User: The target is human Toll-like receptor 5 (TLR5).

Target sequence: YKYDAYLCFSSKDFTWVQNALLKHLDTQYSDQNRFNLCFEERDFVPGENRIANIQDAIWNSRKIVCLVSRHFLRDGWCLEAFSYAQGRCLSDLNSALIMVVVGSLSQYQLMKHQSIRGFVQKQQYLRWPEDLQDVGWFLHKLSQQI

Starting nanobody, numbered sequentially along the chain: EVQLVESGGGLVQPGGSLRLSCAASGFTFSDYNMGWFRQAPGQEREFVALISMQGGTTLYSDSAKGRFTISRDNAKNTVYLQMNSLKPEDTGVYFCAAVEYMFDAEQEYDYWGQGTQVTVSS

Modelled complex:
């Protein structure tokens, strides 16, 4: 695989993604970080078909990390990427799709979205912690799943 | 239009108390973490306290611990800072701030108020 993980997220969440995740996980942000990550704002080619870029990122990445926020759920491209990644995972012995819930989203609110409902019903997701003291533990847990 | 409006500042003697309020509008208040910051003349703005969006978690600066209490009322879209045992070094402009996704207490916040002056003088 070209990448350890593709990070799928709404462009409205980019500042949070950069500061909370990329600076701690991505090797291009620091030599001491562990993973070669892919994300749209850096790694997609401007002017190419967006769906083709998403499909290429999913197939060239060992893992797919979907950062599910209210902005993610309002973005049809993010939901399409989630569904496409699930189709890839059906061809593998192990799930490549990691779901992370960010922000004030209840299980009831998540269940309204058919694309993610299977993961929500099985509680197959990580939740970004409300308590800043738990951020280090979260990053360790996410790193173990990647 | 997002607005954060602080009130409750004033002049107080050392050892006194003040309660700051910050009224929020223009966004879904219960979706945001809230913080208080302060800035003395010639100083950088510094973190004072934060409270999580549901109110379950609070964090204080070392200078605020044990003297200040942050609280919020999501029904009134208001965050409070109760300041007790005030000292001259607490003097400054106090700012309310809001952020949707928190990763560090001293991060850039999404929205800022105009501030309210607190002066502690003997």

All structures and changes in binding here are predictions, not measurements.

The first step makes Y101K and A105F in the binder. What happens?

Model: The pair is predicted to impair binding severely. In CDR3, Y101 rests against the target's W16, H71, V102 and G103. Lysine gains a salt bridge to target D13 but gives up H71 and G103, and binder S52 loses its hydrogen bond to target E130. Position 105 only grazes target L132 either way, so the missing tyrosine ring is the likelier cause, though neither substitution is isolated. The starting design remains the parent.

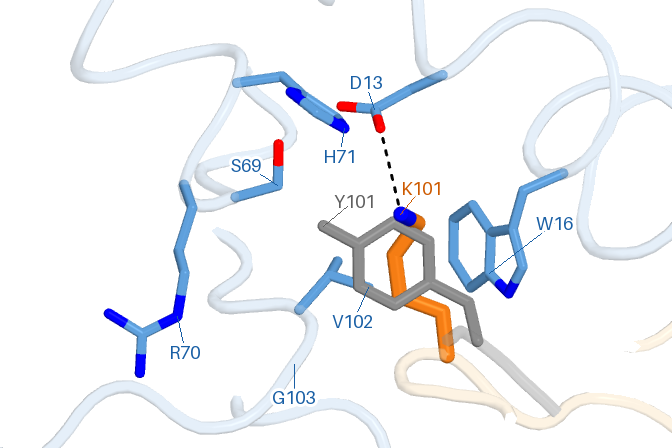
Y101K near target D13, W16, H71, V102 and G103, with the old side chain gray, the new one orange and target residues blue. These views use one predicted model apiece and draw its polar contacts as dashes; the text follows the consensus of the predictions, so the two can differ.

User: What about D31E with E100A?

Model: These are predicted to impair binding greatly, and neither is kept. In the parent, D31 in CDR1 and E100 in CDR3 both form salt bridges with target R70, and E100 also hydrogen-bonds to target H71. Alanine removes one carboxylate, while glutamate holds the other farther out. The variant has no reliable modelled placement, so its contacts cannot show which matters more.

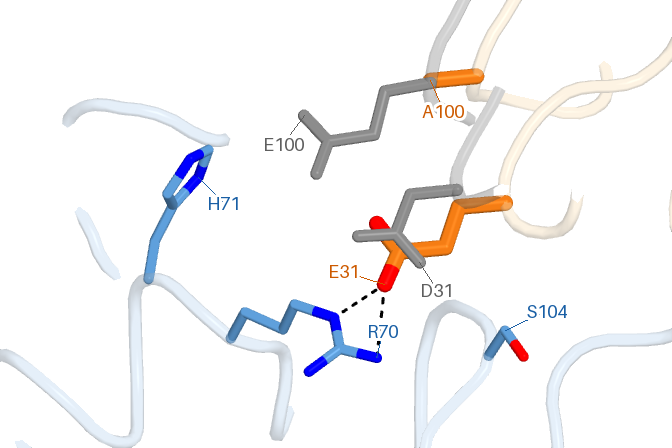
D31E and E100A beside target R70, H71 and S104.

User: And D31E paired with G56I?

Model: Binding is predicted to be far weaker, so the parent stands. G56 in CDR2 only brushes target E130, and a branched isoleucine could crowd or stiffen that loop. D31E is common to this step and the previous one, which makes it a suspect, but it never appears alone and there is no trustworthy complex to inspect.

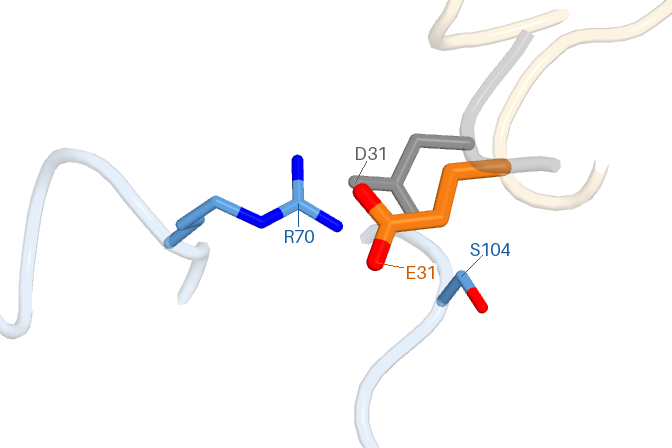
D31E with target R70 and S104.

User: What does Y101W do by itself?

Model: It is predicted to impair binding sharply and is dropped. The binder no longer settles convincingly on the target. Since tryptophan is also aromatic, a ring alone seems insufficient: the site formed by target W16, H71, V102 and G103 may suit tyrosine's particular size and hydroxyl.

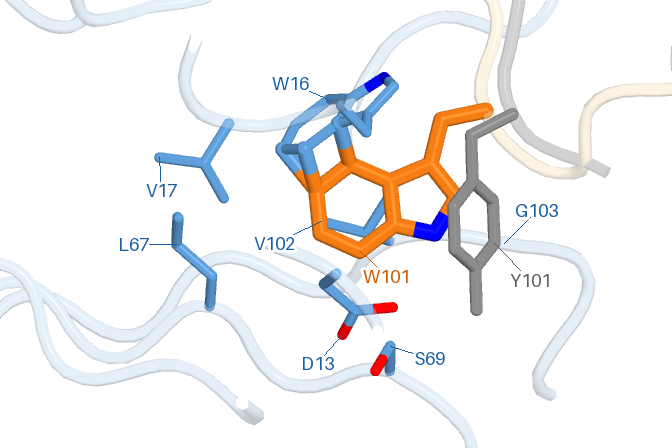
Y101W among target D13, W16, V17, L67, S69, V102 and G103.

User: How do M53Y and T57E fare?

Model: Together these CDR2 substitutions are predicted to improve binding, and they define the new parent. M53 touched only target S104, whereas Y53 lies across G103, S104 and E130 and hydrogen-bonds to the G103 backbone. E57 keeps threonine's contact with target D131 and adds E130, although it puts a negative charge near D131's own. Elsewhere, binder Q54 gains a backbone hydrogen bond to target E130, and Y101 reaches target S69. The broader coverage plausibly outweighs the repulsion.

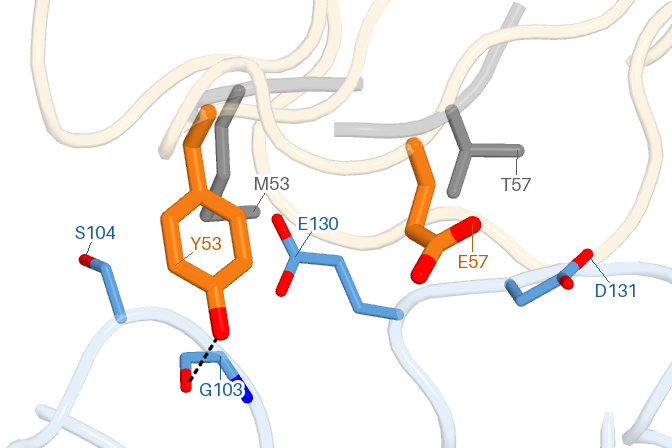
M53Y and T57E against target G103, S104, E130 and D131.

User: What follows from Y53W?

Model: Predicted binding is essentially unchanged, so the parent keeps Y53. Tryptophan covers the same target residues without the hydrogen bond to G103. Meanwhile, binder L59 meets target Q133, Y101 bonds to the backbone of target R70, and M102 makes a backbone hydrogen bond to target W16. Either these gains compensate, or the broad ring matters more than the lost bond.

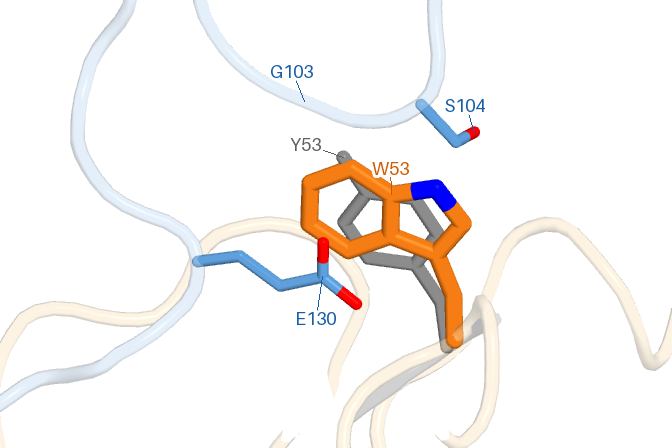
Y53W next to target G103, S104 and E130.

User: Suppose the step is Q54A with Y101T.

Model: That is predicted to impair binding heavily, leaving the parent as it is. No dependable bound arrangement emerges. Alanine shortens a side chain that leaned on target E130, and threonine is probably too small to span Y101's site. This fits the other substitutions at 101, although Q54A may contribute.

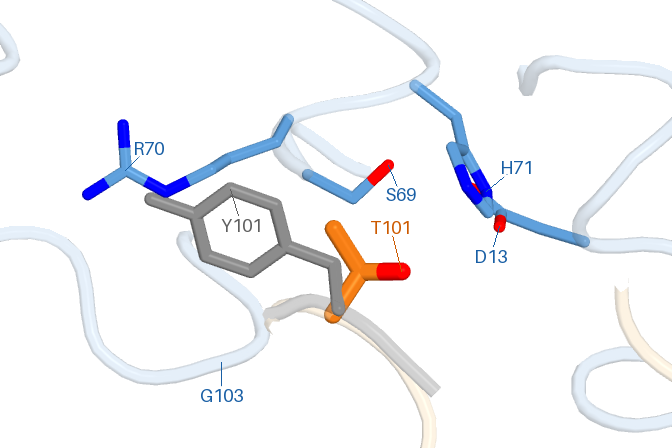
Y101T with target D13, S69, R70, H71 and G103, the old binder laid onto the new pose.

User: What about Y53H?

Model: Histidine is predicted to impair binding markedly and is not adopted. Its contacts are too uncertain to read. A smaller, more polar ring may fail to cover target G103, S104 and E130 as tyrosine and tryptophan do.

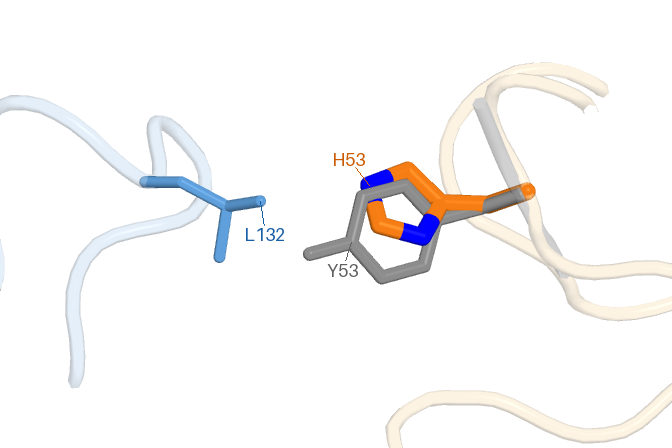
Y53H with target L132, the old binder superimposed on the new pose.

User: And Y53M, with E57 still in place?

Model: Going back to methionine is predicted to impair binding substantially, so Y53 stays. M53 again reaches only target S104. Binder Q54 loses its backbone bond to target E130, E57 loses its contact there, and D31 loses its salt bridge to target R70. New contacts from binder Y32 and E100 around target R70 and H71 do not make up for this. Because this step isolates position 53, it suggests that tyrosine drove the earlier paired gain.

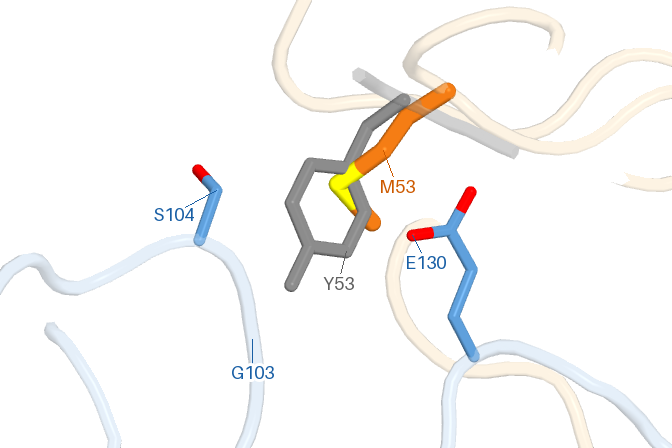
Y53M beside target G103, S104 and E130.

User: What is the effect of A105D?

Model: It is predicted to impair binding severely, and the parent keeps alanine. A105 barely reaches target L132, and the variant cannot be placed with confidence, so contacts do not explain the result. A charge beside that hydrophobic leucine might be costly, or aspartate might reshape CDR3.

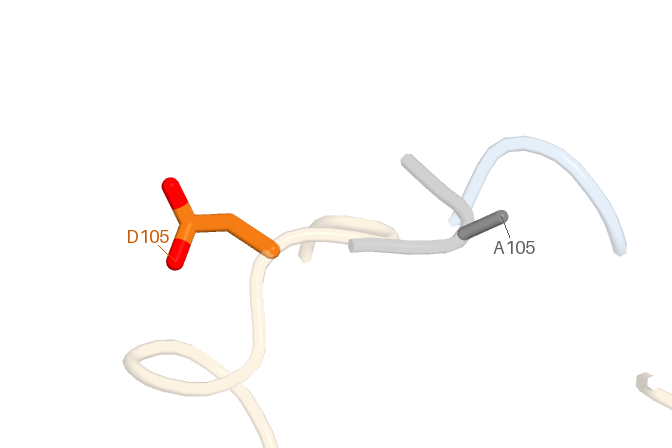
A105D, with the old binder laid onto the new pose and no target residue close enough to draw.

User: How about N33Y with Q54S?

Model: This pair is predicted to improve binding, and both are carried forward. N33 in CDR1 had no consistent target contact, but Y33 presses against target E130 and hydrogen-bonds to its backbone. S54 only skims E130 in this model, giving up glutamine's packing and backbone bond. Tyrosine's longer reach looks like the source of the gain, though the smaller serine may help make room.

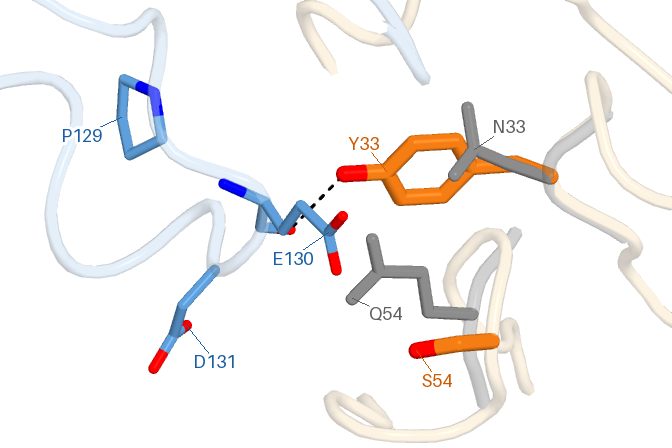
N33Y and Q54S by target P129, E130 and D131.

User: What do S54N and F103T do?

Model: They are predicted to impair binding greatly, and both are set aside. F103 in CDR3 lies on a target helix, against W16, N19 and A20. Threonine offers much less hydrophobic surface, which probably matters more than a change at the lightly engaged position 54. With paired substitutions and no credible complex, that remains an inference.

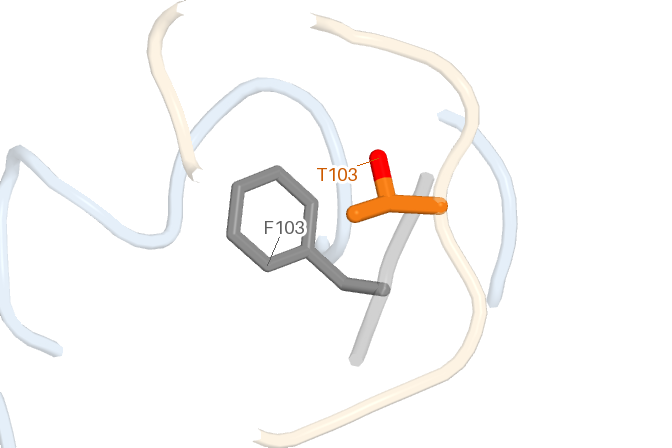
F103T, with the old binder overlaid on the new pose and no target residue within drawing range.

User: And S30Q together with D104I?

Model: The prediction is that they impair binding strongly, so the parent is unchanged. Binder S30 and D104 make only glancing contact with target S104 and L132, respectively, and the variant's placement is unresolved. Such slight contacts do not account for the loss, which might instead reflect altered loop shapes.

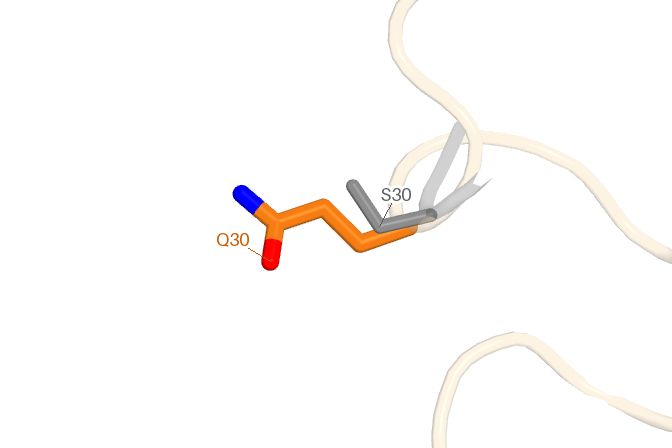
S30Q, with no target residue near enough to show.

User: What happens with D31F?

Model: It is predicted to improve binding and joins the parent. D31 had a salt bridge to target R70 and a hydrogen bond to target S104. F31 gives up both and simply lies against R70. An aromatic face can pair favorably with arginine and costs less to remove from water than a carboxylate, which may explain the gain. Binder E100 still supplies a salt bridge to R70.

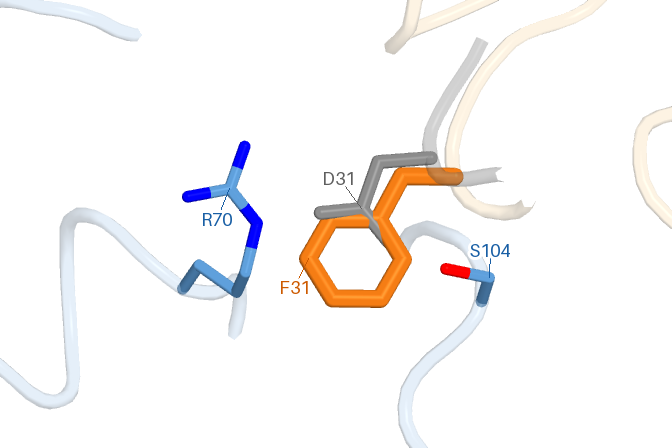
D31F alongside target R70 and S104.

User: Which design comes out best overall?

Model: The one carrying D31F, N33Y, M53Y, Q54S and T57E. It is predicted to bind far better than the start, with a confidently modelled interface.

Its sequence: EVQLVESGGGLVQPGGSLRLSCAASGFTFSFYYMGWFRQAPGQEREFVALISYSGGETLYSDSAKGRFTISRDNAKNTVYLQMNSLKPEDTGVYFCAAVEYMFDAEQEYDYWGQGTQVTVSS

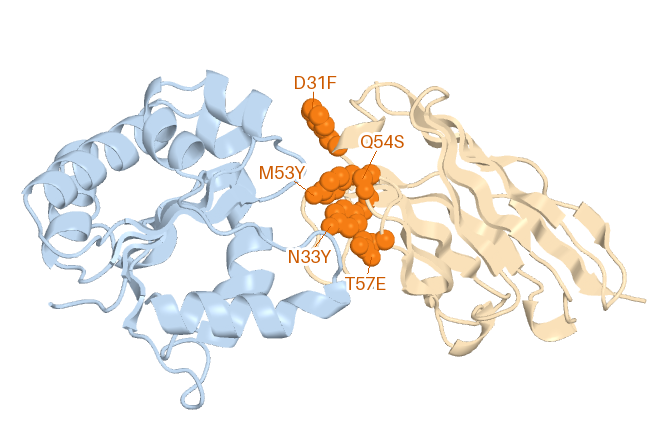
The whole final complex, with the target pale blue, the binder pale orange and side chains that differ from the start as orange spheres.

User: What does this target want from a binder?

Model: The predictions favor aromatic side chains on all three binder loops. In CDR3, they favor Y101 between target W16, H71 and the V102–G103 segment, and F103 on the helix bearing N19 and A20. Alongside these, binder E100 pairs with target R70, while M102 touches target L132 and makes backbone hydrogen bonds to W16 and W128, though M102 is never varied.

CDR2 does best with a large ring at 53, tyrosine or tryptophan, over target G103, S104 and E130. In CDR1, phenylalanine at 31 suits target R70. In the final model, binder Y33, S52 and S54 all hydrogen-bond to target E130.

The predictions argue against replacing Y101, putting histidine or methionine at 53, or placing aspartate at 105. D31E, E100A and F103T also look unfavorable, but the evidence against them comes only from paired substitutions.